# Side-chain requirements for a minibinder against ribosome-recycling factor

Ribosome-recycling factor helps dismantle the ribosome once translation ends. The target here is the *Bacteroides thetaiotaomicron* protein, and the site is a largely helical surface of mixed charged and nonpolar character.

Target sequence: MVDVKTCLDNAQEKMDMAVMYLEEALAHIRAGKASTRLLDGIRVDSYGSMVPISNVAALSTPDARSITIKPWDKSMFRAIEKAIIDSDLGIMPENNGEVIRIGIPPLTEERRRQLAKQCKAEGETAKVSVRNARRDGIDALKKAVKDGLAEDEQKNAEAKLQKIHDKYIKQIEDMLADKDKEIMTV

The starting binder, of 63 residues: SKLEEEMEVFAAFAERFAERMEERMKKVGGDEEKQKEVMAQAEEMLDIMIDMFQERMKRILQQ

A model of the two together, with the target as the first chain:
């Protein structure tokens, strides 16, 4: 026999999974914000060895649309520039002799609308999963009544399950608002 | 492609799920009865993972 605590814990874990999936889905919706991680795939020739840019330079993002690369050794400027130009990044580096700067182009209005629509769709999928987890929990409580759970305990548990559900719906809405804000500021 | 993007999302999610299940297994230690409960919960939640993935795939294929 499955007790009330187990029924509620299982439902909450399923709701946690829906939120976890939404987090990954929103993280893969790229808003075009500057991040040193855009350079993770670029390798630079350093004395015959192909190494990440971070091994030979300090990387920073002074604002949302810039990446600054400061080579530890000025002799590395050309090699770093070449690696960036030869990469699939598609952005021309600017070298002033002290640093290399990469400007991240802003999103077009059309792309912003596409990303916002995608975020809304991801949020609706997560909410469906949270609602399904609540339904599964209610069904488990009904089965527990058949196995001896008191009906007043069932009703109390269903009320707790509804509160848990509402908390996760609110969390999903907050995550969508945060992502929408990110999309609108770049 | 959209299919490849959805597979990347699912893979990242599945990795986080596996890490979470490993942490729960470590907390129960060597108790075989509780290990069995964690494994049963993992199986049930794997079904949820599959349902969420299938729902997303339906949305992609309808485009």
């Amino acid at each position: 026999m499955v007790d009330v605590k187990t029924c509620l814990d299982n439902a909450q874990e399923k709701m946690d999974m829906a939120v976890m999936y939404l987090e990954e889905a929103l993280a893969h919706i790229r808003a075009g914000k500057a991040s040193t991680r855009l350079l993770d795939g670029i390798r630079v020739d350093s004395y015959g060895s192909m190494v990440p840019i971070s091994n030979v330079a300090a990387l920073s993002t002074p604002d949302a649309r810039s990446i600054t690369i400061k080579p530890w050794d000025k002799s590395m400027f050309r090699a770093i520039e070449k690696a960036i130009i030869d990469s699939d990044l598609g952005i021309m580096p600017e070298n002033n002799g002290e640093v290399i700067r990469i400007g991240i182009p802003p999103l077009t209005e059309e792309r912003r609308r596409q990303l916002a629509k995608q975020c809304k769709a991801e949020g609706e999928t997560a909410k469906v999963s949270v609602r399904n987890a609540r339904r599964d929990g209610i069904d488990a409580l009904k089965k527990a009544v058949k196995d001896g759970l008191a009906e007043d305990e069932q009703k109390n548990a269903e009320a707790k399950l509804q509160k848990i559900h509402d908390k996760y719906i609110k969390q999903i809405e907050d995550m969508l608002a945060d992502k929408d804000k990110e999309i609108m500021t770049v | 492609s959209k299919l490849e993007e959805e597979m990347e999302v699912f893979a990242a999610f599945a990795e986080r799920f596996a890490e979470r299940m490993e942490e729960r297994m470590k907390k129960v230690g060597g108790d075989e009865e509780k290990q069995k409960e964690v494994m049963a919960q993992a199986e049930e939640m794997l079904d949820i993972m599959i349902d969420m993935f299938q729902e997303r795939m339906k949305r992609i294929l309808q485009q």

Two binder helices meet target residues Met17, Met20 and Tyr21, which are flanked by the acidic Glu13, Asp16, Glu23, Glu24 and Glu122. All structures and binding effects are computed estimates that await experimental testing. Every mutation is in the binder, and each mutant is compared with the parent sequence, the best design up to that point.

## 1. Mutant E8Q, F13K, I48T, E55Q

With E8Q, F13K, I48T and E55Q, predicted binding is greatly reduced. The complex cannot be modelled reliably, so only the old contacts offer clues. Binder Phe13 covers target Met17, Met20 and Tyr21, and binder Ile48 meets target Lys14 and Met17. Putting charged and polar groups against this nonpolar surface probably costs more than neutralising two peripheral glutamates. The parent sequence stays.

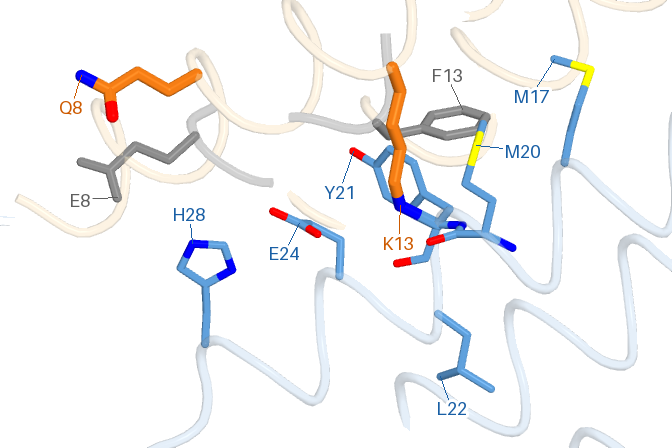
F13K and E8Q, with old side chains in gray, new ones in orange, and target Met17, Met20, Tyr21 and His28 in blue. These views use one predicted model apiece and draw its polar contacts as dashes; a bond that most other predictions lack is treated as absent in the text.

## 2. Mutant R20Y, R24Y

The R20Y and R24Y mutant ranks lower and is discarded. In the parent sequence, both arginines form salt bridges with target Glu13, and binder Arg20 also pairs with target Asp16. The mutant's placement is uncertain, but tyrosine lacks the positive charge that these acids presumably favor.

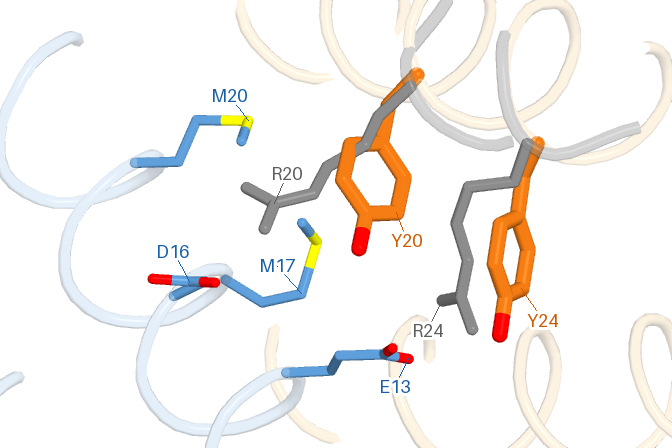
R20Y and R24Y beside target Glu13, Asp16 and Met20.

## 3. Mutant R16Y, M49Q, M52F, R59A

Combining R16Y, M49Q, M52F and R59A reduces predicted binding sharply. No dependable model results. The mutations remove the charge that pairs with target Glu23 and Glu24, alter both methionines in question at target Met17, and delete a hydrogen-bond partner of target Thr125. Their effects cannot be separated, and none is kept.

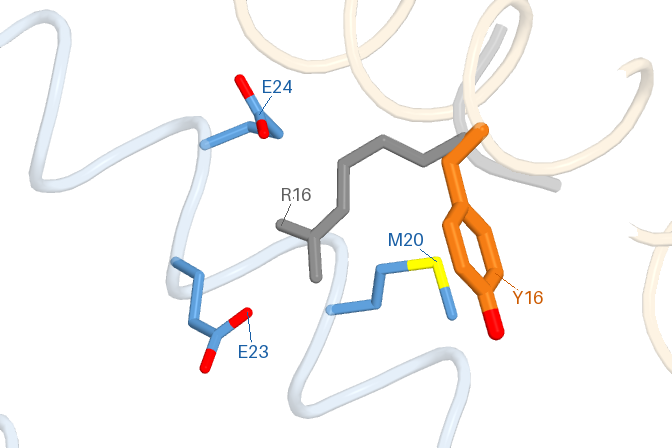
R16Y near target Met20, Glu23 and Glu24, with the mutant laid onto the earlier design's pose.

## 4. Mutant V9M, A12F, F13L, R16E

Predicted binding is reduced by V9M, A12F, F13L and R16E, which are set aside. Here too the binder's position is unresolved. Binder Val9 and Ala12 lie against target Glu24, where larger groups may crowd the helix. R16E would also turn attraction to target Glu23 and Glu24 into repulsion.

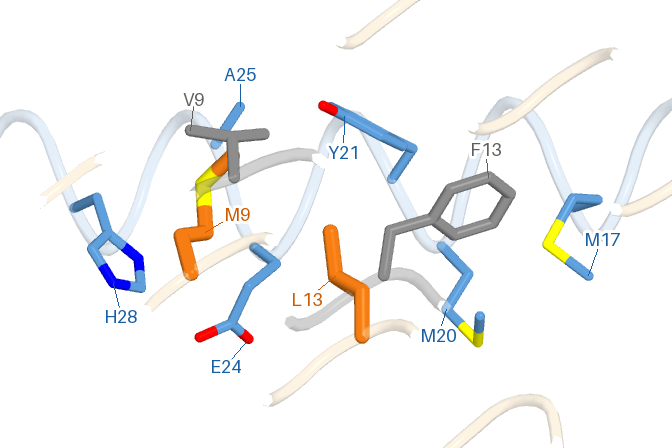
V9M and F13L with target Met17, Met20, Tyr21, Glu24, Ala25 and His28.

## 5. Mutant E6Q, M45L

With E6Q and M45L, predicted binding is greatly improved. Binder Glu6 sits near the like-charged target Glu122, whereas the neutral Gln6 only grazes that residue and Tyr21. Binder Leu45 retains the methionine's contacts with target Glu13 and Met17 and adds Lys14. Relief of repulsion and a snugger fit may both contribute. This mutant becomes the parent sequence.

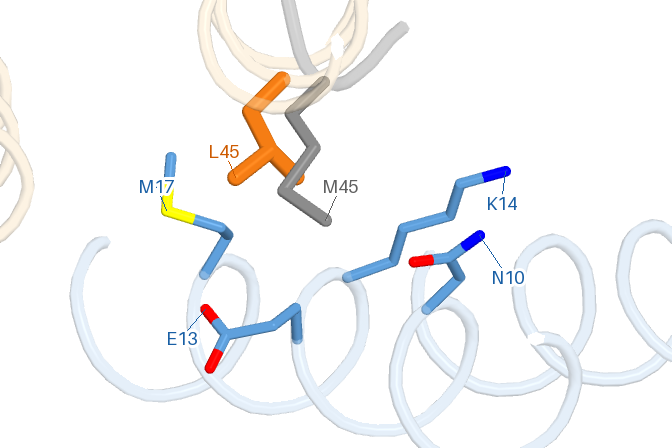
M45L among target Asn10, Glu13, Lys14 and Met17.

## 6. Mutant F13L, D47S

F13L with D47S ranks lower and is not retained. Binder Leu13 still reaches target Met20 and Tyr21 but loses Met17, and binder Phe10, Arg16 and Arg59 also shed contacts. Position 47 has no lasting contact in either form. The interface may be looser in this background, although neither mutation can be singled out.

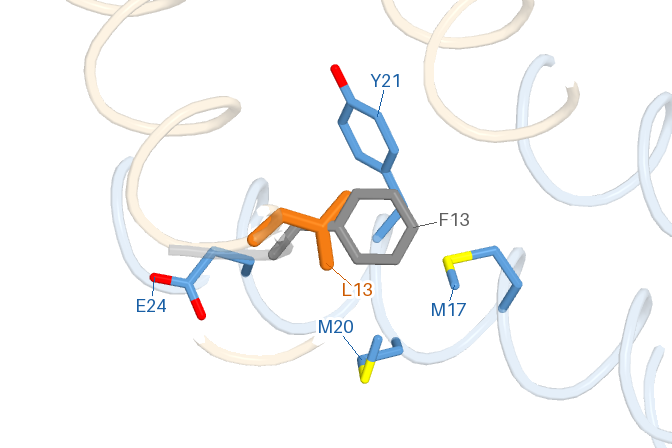
F13L facing target Met17, Met20, Tyr21 and Glu24.

## 7. Mutant R24F, I48M

The pair R24F and I48M reduces predicted binding. Binder Phe24 gives up the salt bridge to target Glu13 and only brushes it. Binder Met48 extends from target Lys14 to Met17 and Ala18, but binder Met52 loses Ala18. As in mutant 2, replacing the charge at position 24 with a ring is a plausible cost. The parent sequence stands.

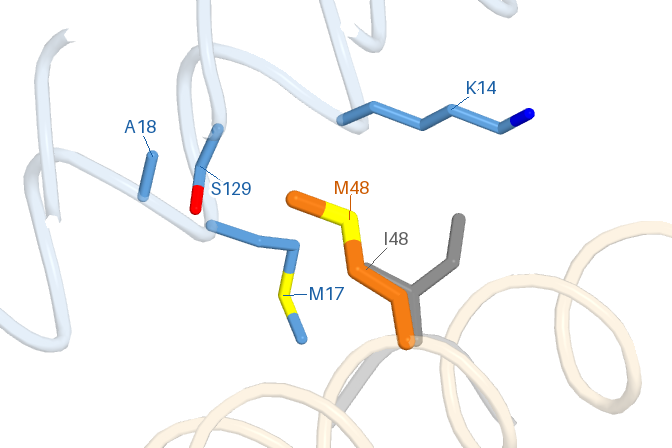
I48M near target Lys14, Met17, Ala18 and Ser129.

## 8. Mutant R20K, I48F

Predicted binding is improved by R20K and I48F. Binder Ile48 contacts only target Lys14, while Phe48 also spans to Ser129, Asn132 and Ala133. Binder Lys20 keeps the salt bridge to target Glu13 but loses Asp16 and Met20. The broad ring, bridging separate stretches of the target, is therefore the likelier source of the gain. Both mutations are carried forward.

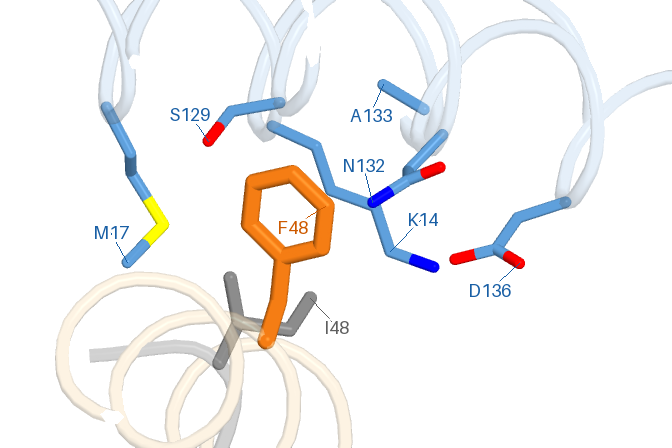
I48F between target Lys14, Met17, Ser129, Asn132 and Ala133.

## 9. Mutant E44P, E55Q

E44P and E55Q leave predicted binding essentially unchanged. Binder Pro44 forfeits the salt bridge to target Lys14, Gln55 makes only glancing contacts around target Thr125 and Ser129, and binder Phe48 loses target Asn132. These losses, and proline's tendency to disrupt helices, would suggest a penalty, so the contacts do not explain the result. The parent sequence is kept.

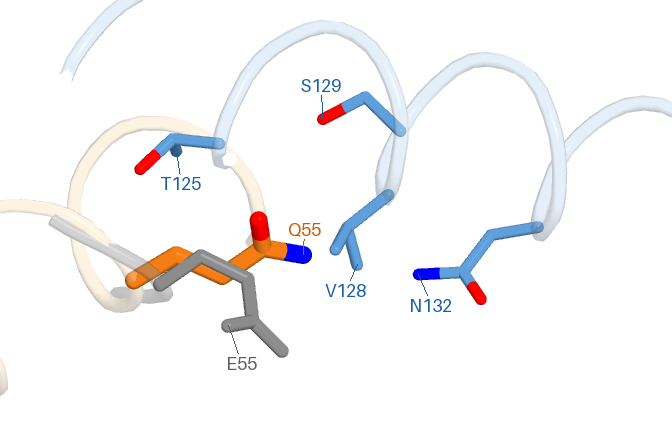
E55Q alongside target Thr125, Val128, Ser129 and Asn132.

## 10. Mutant F13L, R24K, R56K, R59E

The mutant carrying F13L, R24K, R56K and R59E ranks level with the parent sequence, which stays. Binder Lys24 and Lys56 preserve the salt bridges to target Glu13 and Glu122, respectively. Binder Glu59 still hydrogen-bonds to target Thr125 but loses Ala121 and Glu122, and binder Leu13 again misses target Met17. Elsewhere, binder Glu44 gains a hydrogen bond to target Asn10 while several contacts lapse. Lysine appears an adequate substitute at 24 and 56.

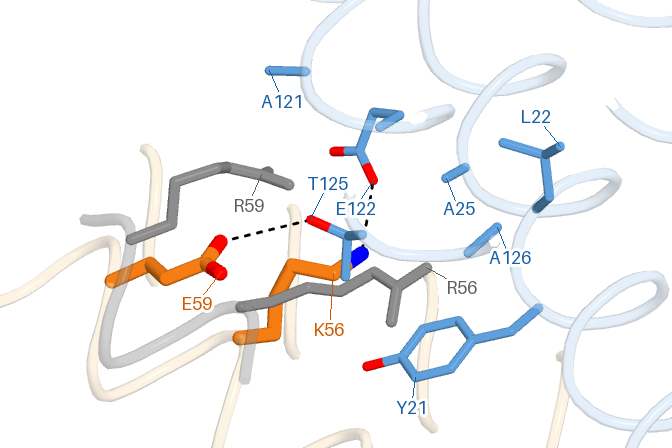
R56K and R59E near target Tyr21, Ala121, Glu122 and Thr125.

## 11. Mutant A12G, F48L

A12G together with F48L ranks lower and is dropped. Binder Leu48 touches target Lys14 and Met17 but not Ser129, Asn132 or Ala133, undoing the reach gained in mutant 8. Binder Gly12 has little hold on target Glu24, and glycine tends to destabilise helices. Either loss could account for the result.

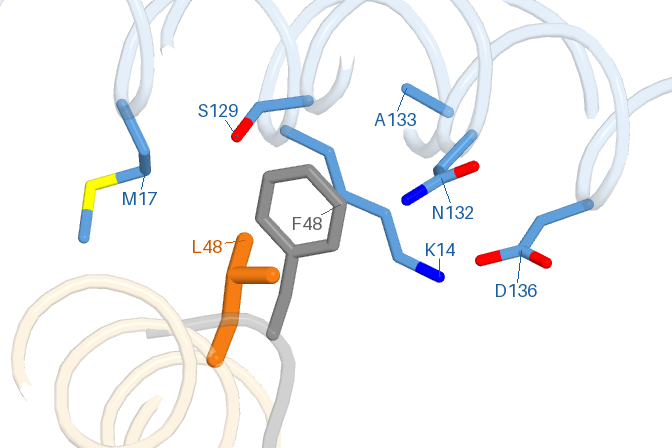
F48L with target Lys14, Met17, Ser129, Asn132 and Ala133.

## 12. Mutant A12T, F13H, Q41V, E44A

Predicted binding is much reduced with A12T, F13H, Q41V and E44A. Binder Thr12 and His13 keep their predecessors' partners, Val41 remains marginal, and Ala44 loses the salt bridge to target Lys14. That bridge also disappears in mutant 9 without evident cost. Polar histidine against the target's methionines, or β-branched residues in the helices, may matter more. The parent sequence remains.

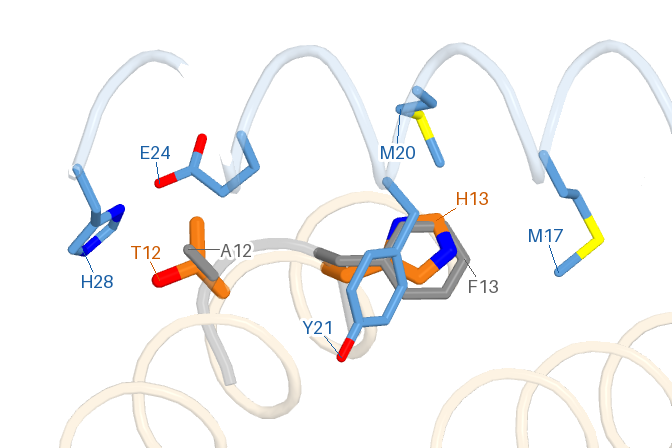
F13H and A12T against target Met17, Met20, Tyr21 and Glu24.

## 13. Mutant E5F, F13L, R24K, Q41L

Together, E5F, F13L, R24K and Q41L improve predicted binding. Binder Glu5 scarcely meets target Gln118, whereas Phe5 rests against Ala25, His28 and Ile29. Binder Leu41 makes firmer contact with target Glu13, and Lys24 keeps its salt bridge. This time binder Leu13 retains target Met17, while binder Gln6 gains a hydrogen bond to target Tyr21 and binder Lys20 pairs with target Asp16. Since F13L and R24K also occur in the neutral mutant 10, the added nonpolar contacts at 5 and 41 are the likelier explanation. All four enter the parent sequence.

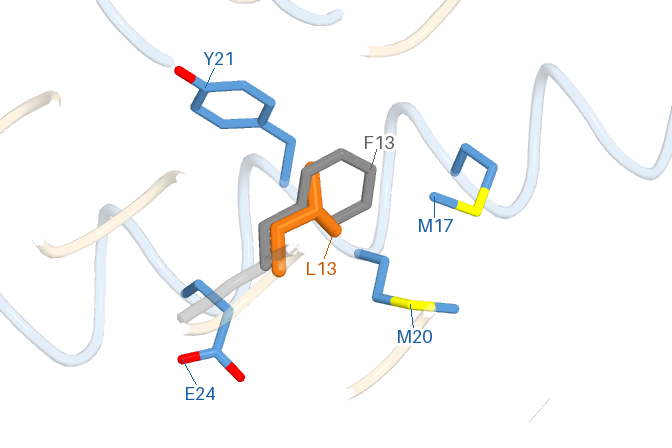
F13L beside target Met17, Met20, Tyr21 and Glu24.

## 14. Mutant A12Y, M52T

The A12Y and M52T mutant ranks far lower and is discarded. Binder Tyr12 adds contacts with target His28 and Asp40 and a hydrogen bond to the backbone of target Gly41. Binder Thr52, however, keeps only target Tyr21, whereas methionine also reaches Met17, Ala18 and Ser129. Peripheral gains probably cannot repay a gap in the centre, though the bulky tyrosine may itself shift the helix.

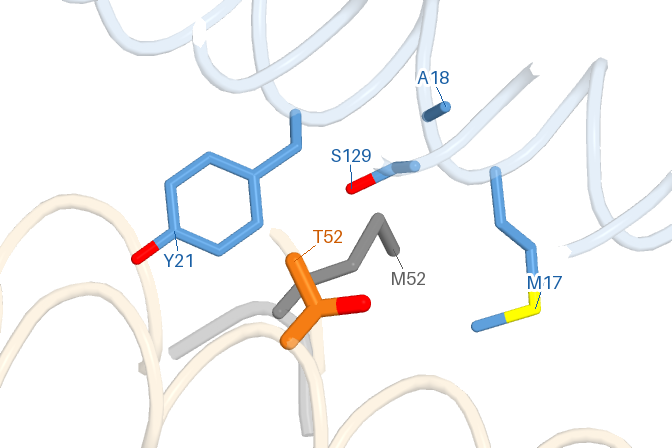
M52T near target Met17, Ala18, Tyr21 and Ser129.

## 15. Mutant E4Q, R59H

With E4Q and R59H, predicted binding is about the same. Binder position 4 has no persistent contact before or after. Binder His59 loses all of the arginine's interactions with target Ala121, Glu122 and Thr125, suggesting, as in mutant 10, that these edge contacts add little. The parent sequence is retained.

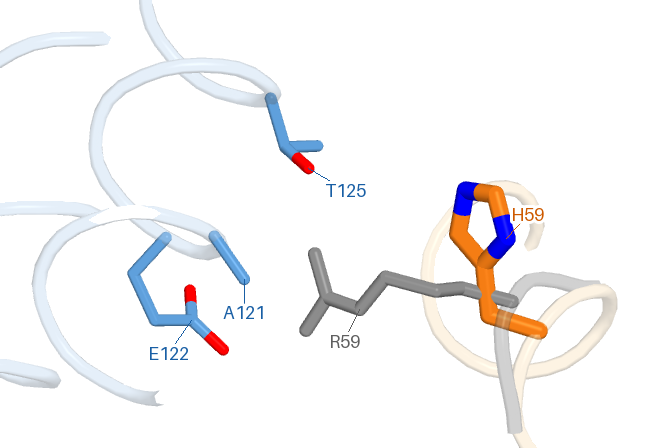
R59H with target Ala121, Glu122 and Thr125.

## The best design and what the target favors

Mutant 13 is the best design, ranking far higher than the start with a confidently modelled interface. It carries E5F, E6Q, F13L, R20K, R24K, Q41L, M45L and I48F.

Final sequence: SKLEFQMEVFAALAERFAEKMEEKMKKVGGDEEKQKEVMALAEELLDFMIDMFQERMKRILQQ

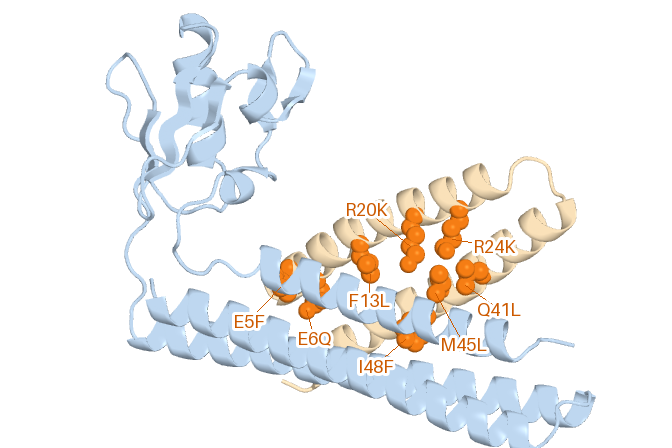
The final complex, with the target in pale blue, the binder in pale orange and side chains that differ from the start as orange spheres.

Mutations are always tested in groups, so preferences at single positions remain inferences. The predictions favor a nonpolar centre over target Met17, Met20 and Tyr21, supplied by binder Val9, leucine or phenylalanine at 13, Phe17, Met49 and Met52. They favor extending it with Phe5 toward target Ile29, Phe48 toward target Ala133, and Leu41 and Leu45 along target Glu13. Around this centre, the target's acids appear to suit positive side chains at binder positions 16, 20, 24 and 56, and a neutral glutamine at 6. Positions 44, 55 and 59 seem more permissive.

The predictions argue against polar residues at binder position 13, shortening 48 or 52, aromatic replacements for the charges at 16, 20 and 24, and acids at 6 or 16. Alanine is the safest choice at 12, since every mutant that replaces it ranks lower.